The target was a BrnT family toxin.

Target sequence: MDAKLSWNETKRQINLQKHGLDFASAGVVLDSRYRLDIPVVRGAELRTMSMSYAMGFLAVLTVVHTARDASIRIISFRRASREEREAYLVWIENECDEP

Starting minibinder: NEISEKEYDERLKELKSLGKKAQRLLKELKGYDDQASEKLKNIAKNLSKAVKDILKDVKKKKIKKKDVADVYIDLKLINIFTILPYTELRKANQ

In silico complex, binder last:
């Protein structure tokens, strides 16, 4: 990870309690070779939803983040929803020709 | 939230095919003897077992049709992410 991660500590604890995933570990998605990024606009703020399969989890994980000066601000880190997993499956199949 | 009988039948057929693909991949991986191949062997073995266990639950009517379709998505992704590194392993040995 070249950029530093940052977050609101209260939100990190809530996310950890709710989803069992620590913002500090978001690099498993953000550093992935097979990362799918979808821009998301929330009011005047541009956010990015990054999705990747994570081999150690055998699951697609989703990170919502936004740019903050010299850091990536993590907003949420969770397992991908069904719709997100479907979109990711479609995307990865188009990225890779199956033998 | 509910799936049609036609969609369920298609997902079940695809799930059975995925189980066969996992068995074939495991057989091919046994020709490799390095640390990277051992991780992929374990994943392929677990994928094959997961498919077999789900099919048993279907036969015993212990699983909802919607859940079979959802599980298929997850198992298909596991299969893709086992084939991708296997393909690289195969190319490196040519």
């Amino acid at each position: 990870m070249d950029a530093k991660l940052s977050w609101n500590e209260t939100k990190r604890q809530i996310n950890l309690q709710k989803h069992g995933l620590d913002f500090a570990s978001a690099g498993v998605v953000l550093d992935s070779r097979y990362r799918l990024d979808i821009p998301v606009v929330r009011g005047a703020e541009l956010r990015t939803m990054s999705m990747s399969y994570a081999m150690g989890f055998l699951a697609v994980l989703t990170v919502v983040h936004t740019a903050r000066d010299a850091s990536i601000r993590i907003i949420s880190f969770r397992r991908a929803s069904r719709e997100e997993r479907e979109a990711y499956l479609v995307w990865i199949e188009n990225e890779c020709d199956e033998p | 939230n509910e799936i049609s009988e036609k969609e369920y039948d298609e997902r079940l057929k695809e799930l059975k095919s995925l189980g066969k693909k996992a068995q074939r991949l495991l057989k091919e991986l046994k020709g490799y003897d390095d640390q990277a191949s051992e991780k992929l062997k374990n994943i392929a073995k677990n994928l094959s077992k997961a498919v077999k266990d789900i099919l048993k639950d279907v036969k015993k009517k212990k699983i909802k049709k919607k859940d079979v379709a959802d599980v298929y998505i997850d198992l298909k992704l596991i299969n893709i992410f086992t084939i991708l590194p296997y393909t690289e392993l195969r190319k490196a040995n040519q």

All structures and binding outcomes below were computed, and none was backed by an experiment.

## Mutant 1: L47A

When L47A was introduced into the starting design, predicted binding improved greatly. On binder helix 2, L47 had made no stable target contact, and A47 only grazed target M55 and L58. Elsewhere, binder I43 reached target G56, binder E88 met target R33, and binder D70 gained a backbone hydrogen bond to target R85. Removing bulk probably let the binder settle differently against the target. L47A was carried forward.

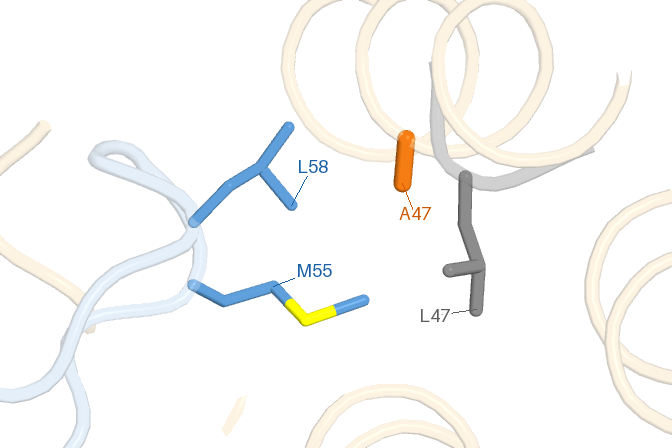
L47A near target M55 and L58, with the old binder laid onto the new pose, the old side chain gray, the new one orange and target residues blue. In every panel, a dashed line is a polar contact in that particular model; the text goes by what most predictions agree on, which may be fewer bonds.

## Mutant 2: I43F

Modeling suggested that, with I43F, the binder gained affinity over the L47A design. On helix 2, isoleucine had rested against target M55 and G56, whereas phenylalanine lay against Y53, M55 and L58. Binder K39, L40 and F81 also closed around target M55, although binder I73, I78 and E88 lost contacts. A broad aromatic ring plausibly suited this hydrophobic patch. I43F was kept.

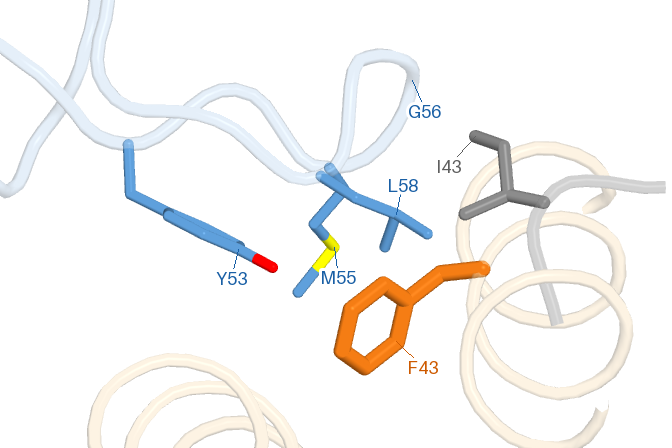
I43F with target Y53, M55, G56 and L58.

## Mutant 3: I73W

The bottom line on I73W was poorer predicted binding than the best design so far. On helix 3, I73 had leaned on target R85, and tryptophan extended that contact to E86 and L89. The bulky ring may have fitted this partly charged surface poorly despite covering more of it. I73 stayed.

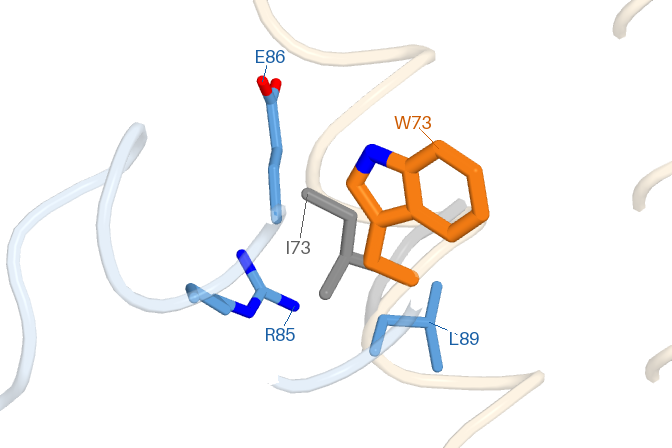
I73W with target R85, E86 and L89.

## Mutant 4: A50L

Between the best design so far and the A50L mutant, neither was predicted to bind better. Leucine turned a glancing contact between helix 2 and target L58 into full packing, but the extra hydrophobic contact apparently added little. A50 was retained.

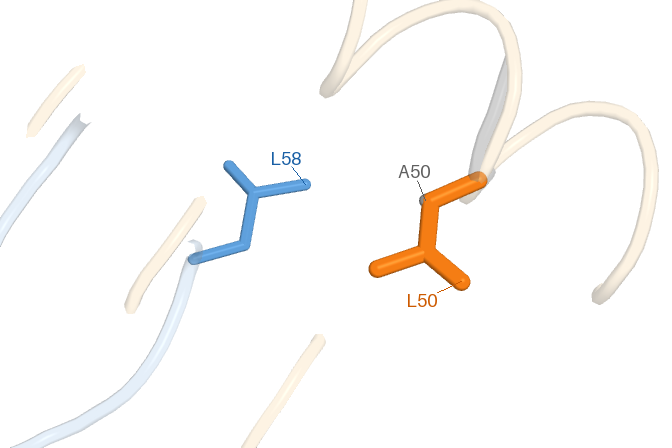
A50L beside target L58.

## Mutant 5: L40F

The modeled complex suggested that L40F did not change binding relative to the best design so far. Both side chains reached from helix 2 to target M55, so leucine probably already supplied enough nonpolar surface. The mutation was not kept.

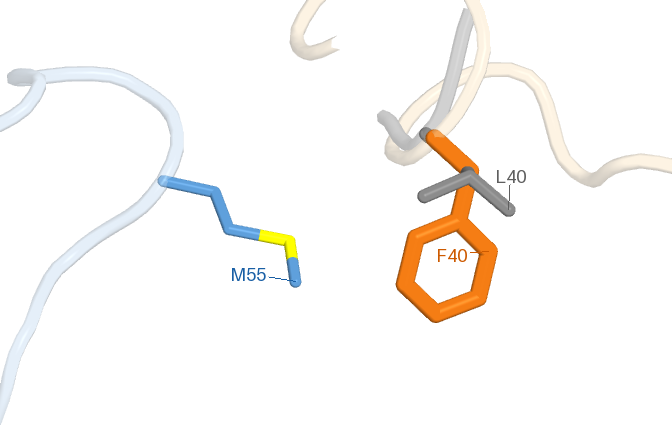
L40F beside target M55.

## Mutant 6: Y72V

The binder with Y72V was predicted to be comparable to the best design so far. On helix 3, tyrosine had only brushed target L89, and valine made no lasting contact. Binder I73 picked up target L89, while binder K76 lost its salt bridge to target E93, changes that may have offset each other. Y72 stayed.

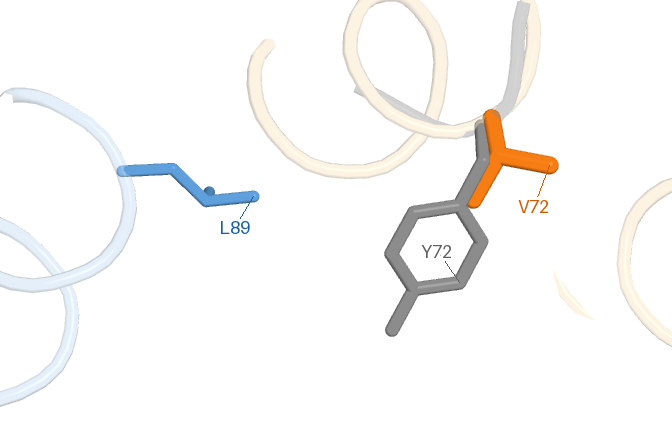
Y72V near target L89.

## Mutant 7: K39E/Y86L

When K39E/Y86L was introduced into the best design so far, predicted binding improved. On helix 2, K39 had lain against target M55, which glutamate only skimmed. Binder position 86, on helix 3, had no persistent target contact before or after. The contacts did not explain the gain, and neither mutation was tested alone. Both were carried forward.

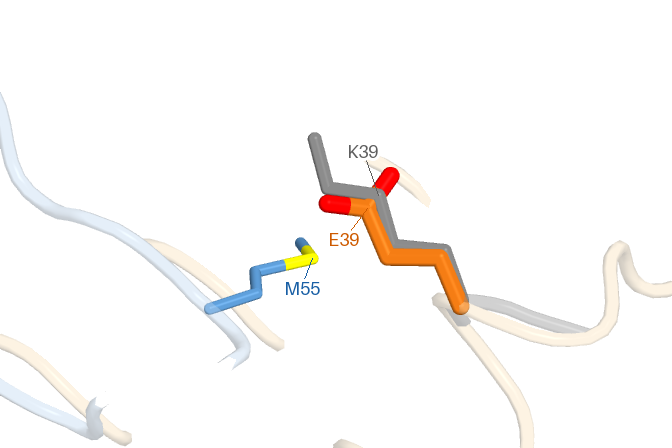
K39E beside target M55.

## Mutant 8: F43M/I78V

Modeling suggested that, with F43M/I78V, the binder lost affinity relative to the best design so far. Methionine kept target M55 and L58 but lost Y53, and binder L40 and F81 no longer pressed against target M55. On helix 3, position 78 grazed target Y53 with either side chain. Loss of the aromatic ring seemed the likelier cause, though I78V could have contributed. Neither was kept.

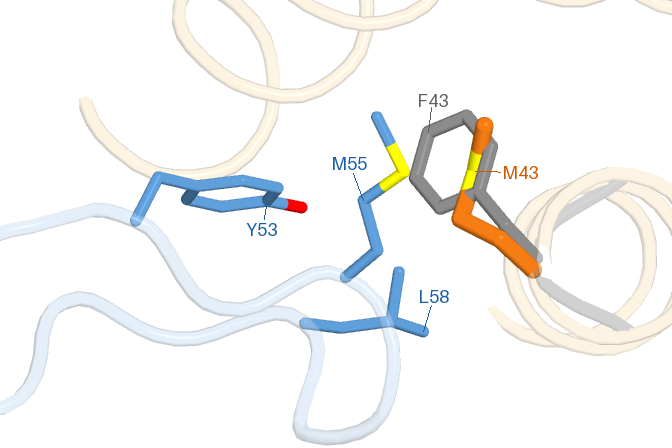
F43M with target Y53, M55 and L58.

## Mutant 9: I80R

For I80R, the upshot was predicted binding level with the best design so far. On helix 3, arginine preserved isoleucine's contact with target I92, reached E93 and hydrogen-bonded to the backbone of C96. The cost of restraining and partly burying a flexible, charged side chain may have canceled these additions. I80 stayed.

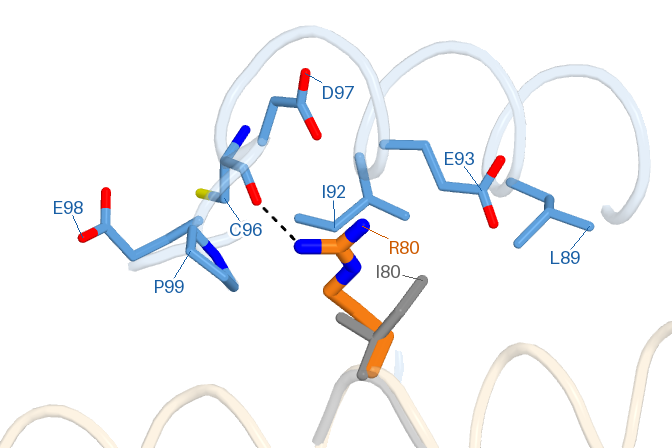
I80R with nearby target residues, including I92, E93 and C96.

## Mutant 10: L84I

Of the L84I mutant and the best design so far, neither emerged as the better predicted binder. On helix 3, leucine had touched target Y34 and C96, while its isomer held only Y34. The contact with C96 therefore appeared dispensable. L84 was retained.

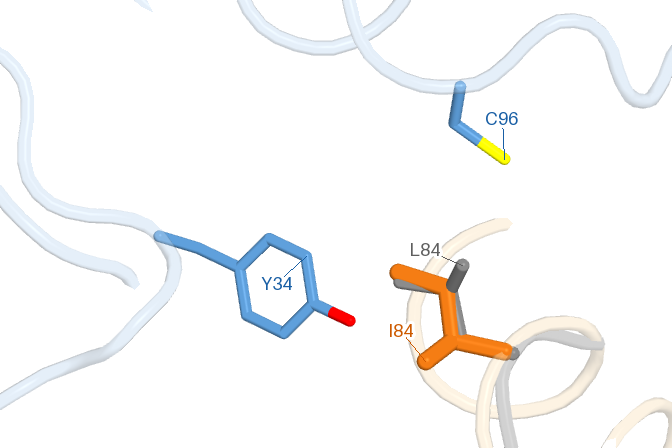
L84I with target Y34 and C96.

## Mutant 11: D70N

The modeled complex suggested that D70N neither tightened nor loosened binding versus the best design so far. On helix 3, aspartate had formed salt bridges with target R82 and R85. Neutral asparagine offered just a hydrogen bond to R85, and binder K66 lost its backbone hydrogen bond to target R82. A polar partner for the arginine seemed sufficient even without a charge. D70 stayed.

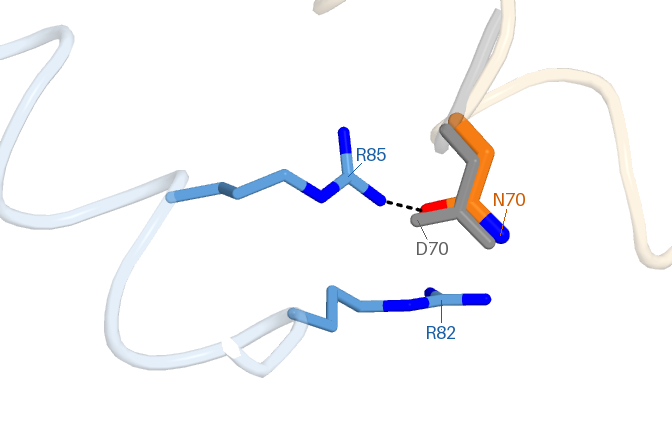
D70N with target R82 and R85.

## Mutant 12: F81Y/L84K

The binder with F81Y/L84K matched the best design so far in predicted binding. On helix 3, tyrosine kept phenylalanine's contacts with target Y34, Y53 and M55, lost I92, and exchanged packing against Y88 for a hydrogen bond. Lysine kept target Y34 and traded C96 for I92, perhaps using its aliphatic stem in place of leucine. Binder L40 lost target M55. The pair was not carried forward.

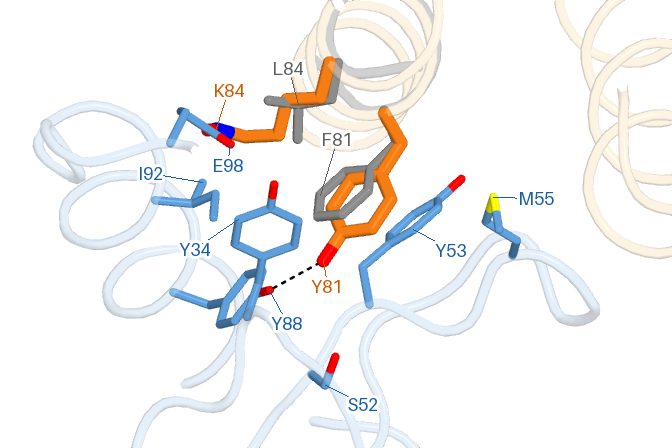
F81Y/L84K with target residues including Y34, Y53, M55, Y88 and I92.

## Mutant 13: K21E

When K21E was introduced into the best design so far, predicted binding held steady. Neither residue at this helix 1 position engaged the target, so the charge reversal was probably too distant to matter. K21 stayed.

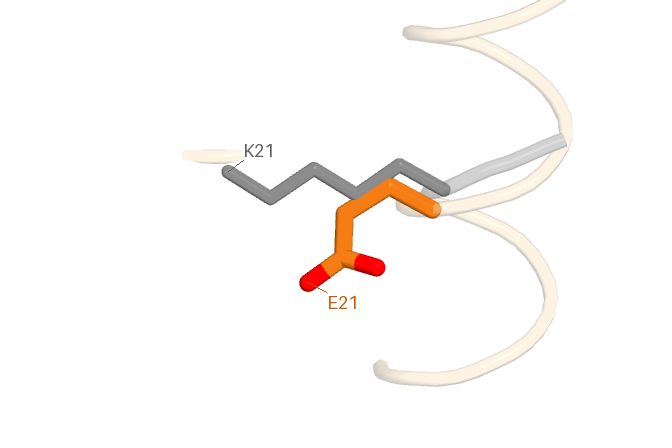
K21E, with no target residue close enough to be drawn.

## Mutant 14: K76F/I78W

Modeling suggested that, with K76F/I78W, the binder fell far below the best design so far in affinity. Both mutations lay on helix 3. Phenylalanine still touched target L89 and E93 but could not reproduce lysine's salt bridge to E93. Where isoleucine had merely brushed target Y53, tryptophan hydrogen-bonded to it and pressed against both Y53 and L58. An unpaired target charge, crowding by the large rings, or both may have been responsible. Neither mutation was tested alone, and both were dropped.

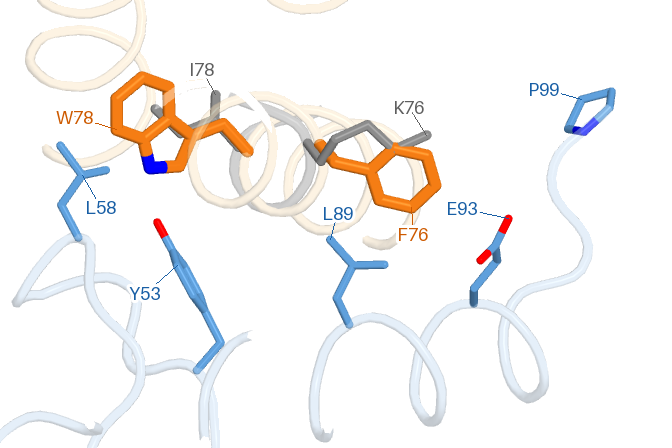
K76F/I78W with target residues including Y53, L58, L89 and E93.

## Mutant 15: D74L

The net result of D74L was no change in predicted binding from the best design so far. On helix 3, aspartate's salt bridge to target R85 gave way to a faint contact with target L58. That bridge appeared expendable, possibly because binder D70 also paired with the same arginine. D74 stayed.

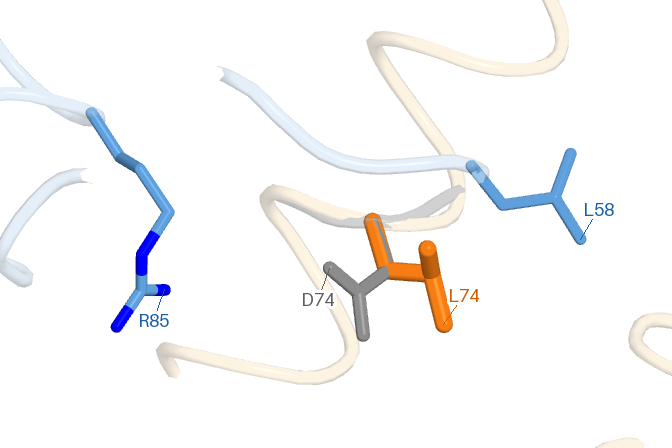
D74L with target L58 and R85.

## Mutant 16: F43Y

Between F43Y and the best design so far, the prediction favored neither. Tyrosine kept target M55 and L58 but lost Y53, and binder F81 lost target M55. The same losses had accompanied the decline of F43M/I78V, so an aromatic ring at position 43 probably mattered more than those particular contacts. F43 was retained.

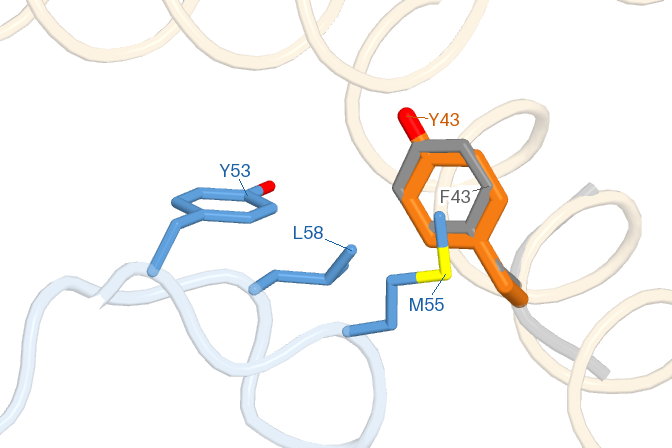
F43Y with target Y53, M55 and L58.

## Mutant 17: D70E

The modeled complex suggested that D70E left binding unchanged from the best design so far. The longer acid kept the salt bridge to target R85 but not to R82. Binder K66 lost its backbone hydrogen bond to target R82, and binder I73 slipped off target R85. As with D70N, this polar region seemed tolerant of rearrangement. D70 stayed.

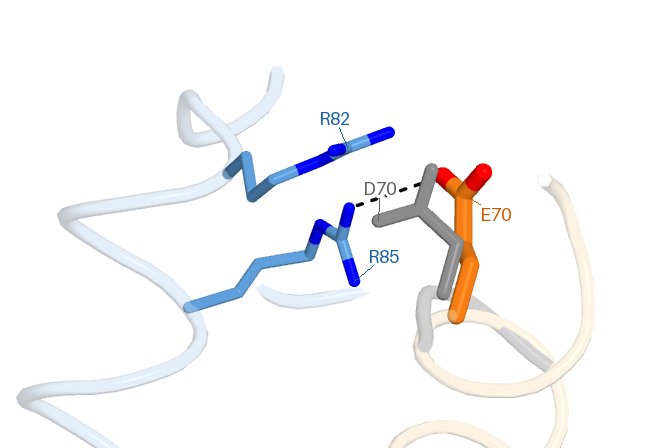
D70E with target R82 and R85.

## What the predictions favored

The best design overall carried K39E/I43F/L47A/Y86L and was predicted to bind far better than the starting design.

Final sequence: NEISEKEYDERLKELKSLGKKAQRLLKELKGYDDQASEELKNFAKNASKAVKDILKDVKKKKIKKKDVADVYIDLKLINIFTILPLTELRKANQ

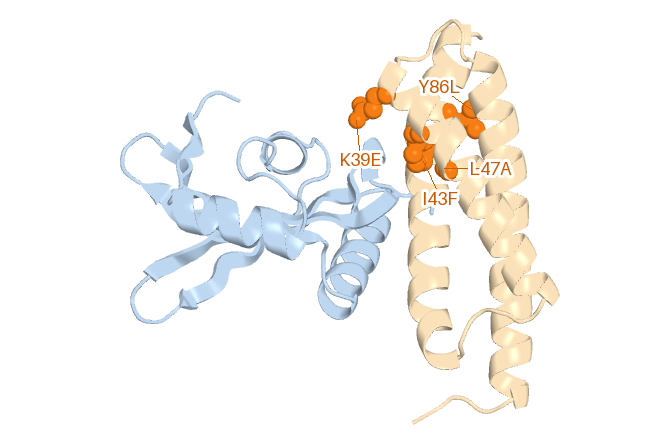
The final complex, with the target pale blue, the binder pale orange and the side chains that differ from the start as orange spheres.

On binder helix 2, the predictions favored small alanine over leucine at position 47 and an aromatic ring, phenylalanine or tyrosine, at position 43 against target M55 and L58. Position 40 accepted leucine or phenylalanine. K39E/Y86L was favored as a pair, for reasons the contacts did not reveal.

Helix 3 carried most of the modeled interface. Binder L77, I80, F81 and L84 covered the hydrophobic surface around target Y34, Y53, Y88, L89 and I92. Position 77 was never varied and position 81 was always aromatic, while 80 and 84 accommodated long charged side chains, the latter alongside F81Y. Binder D70 and D74 paired with the target's arginine patch at R82 and R85, although either acid could be replaced individually, and binder K76 paired with target E93.

The predictions argued against tryptophan at position 73, against F43M/I78V and, most strongly, against K76F/I78W. Overall, they favored a fitted hydrophobic core with adaptable polar edges, and enlarging a side chain to touch more of the target was no reliable route to better predicted binding.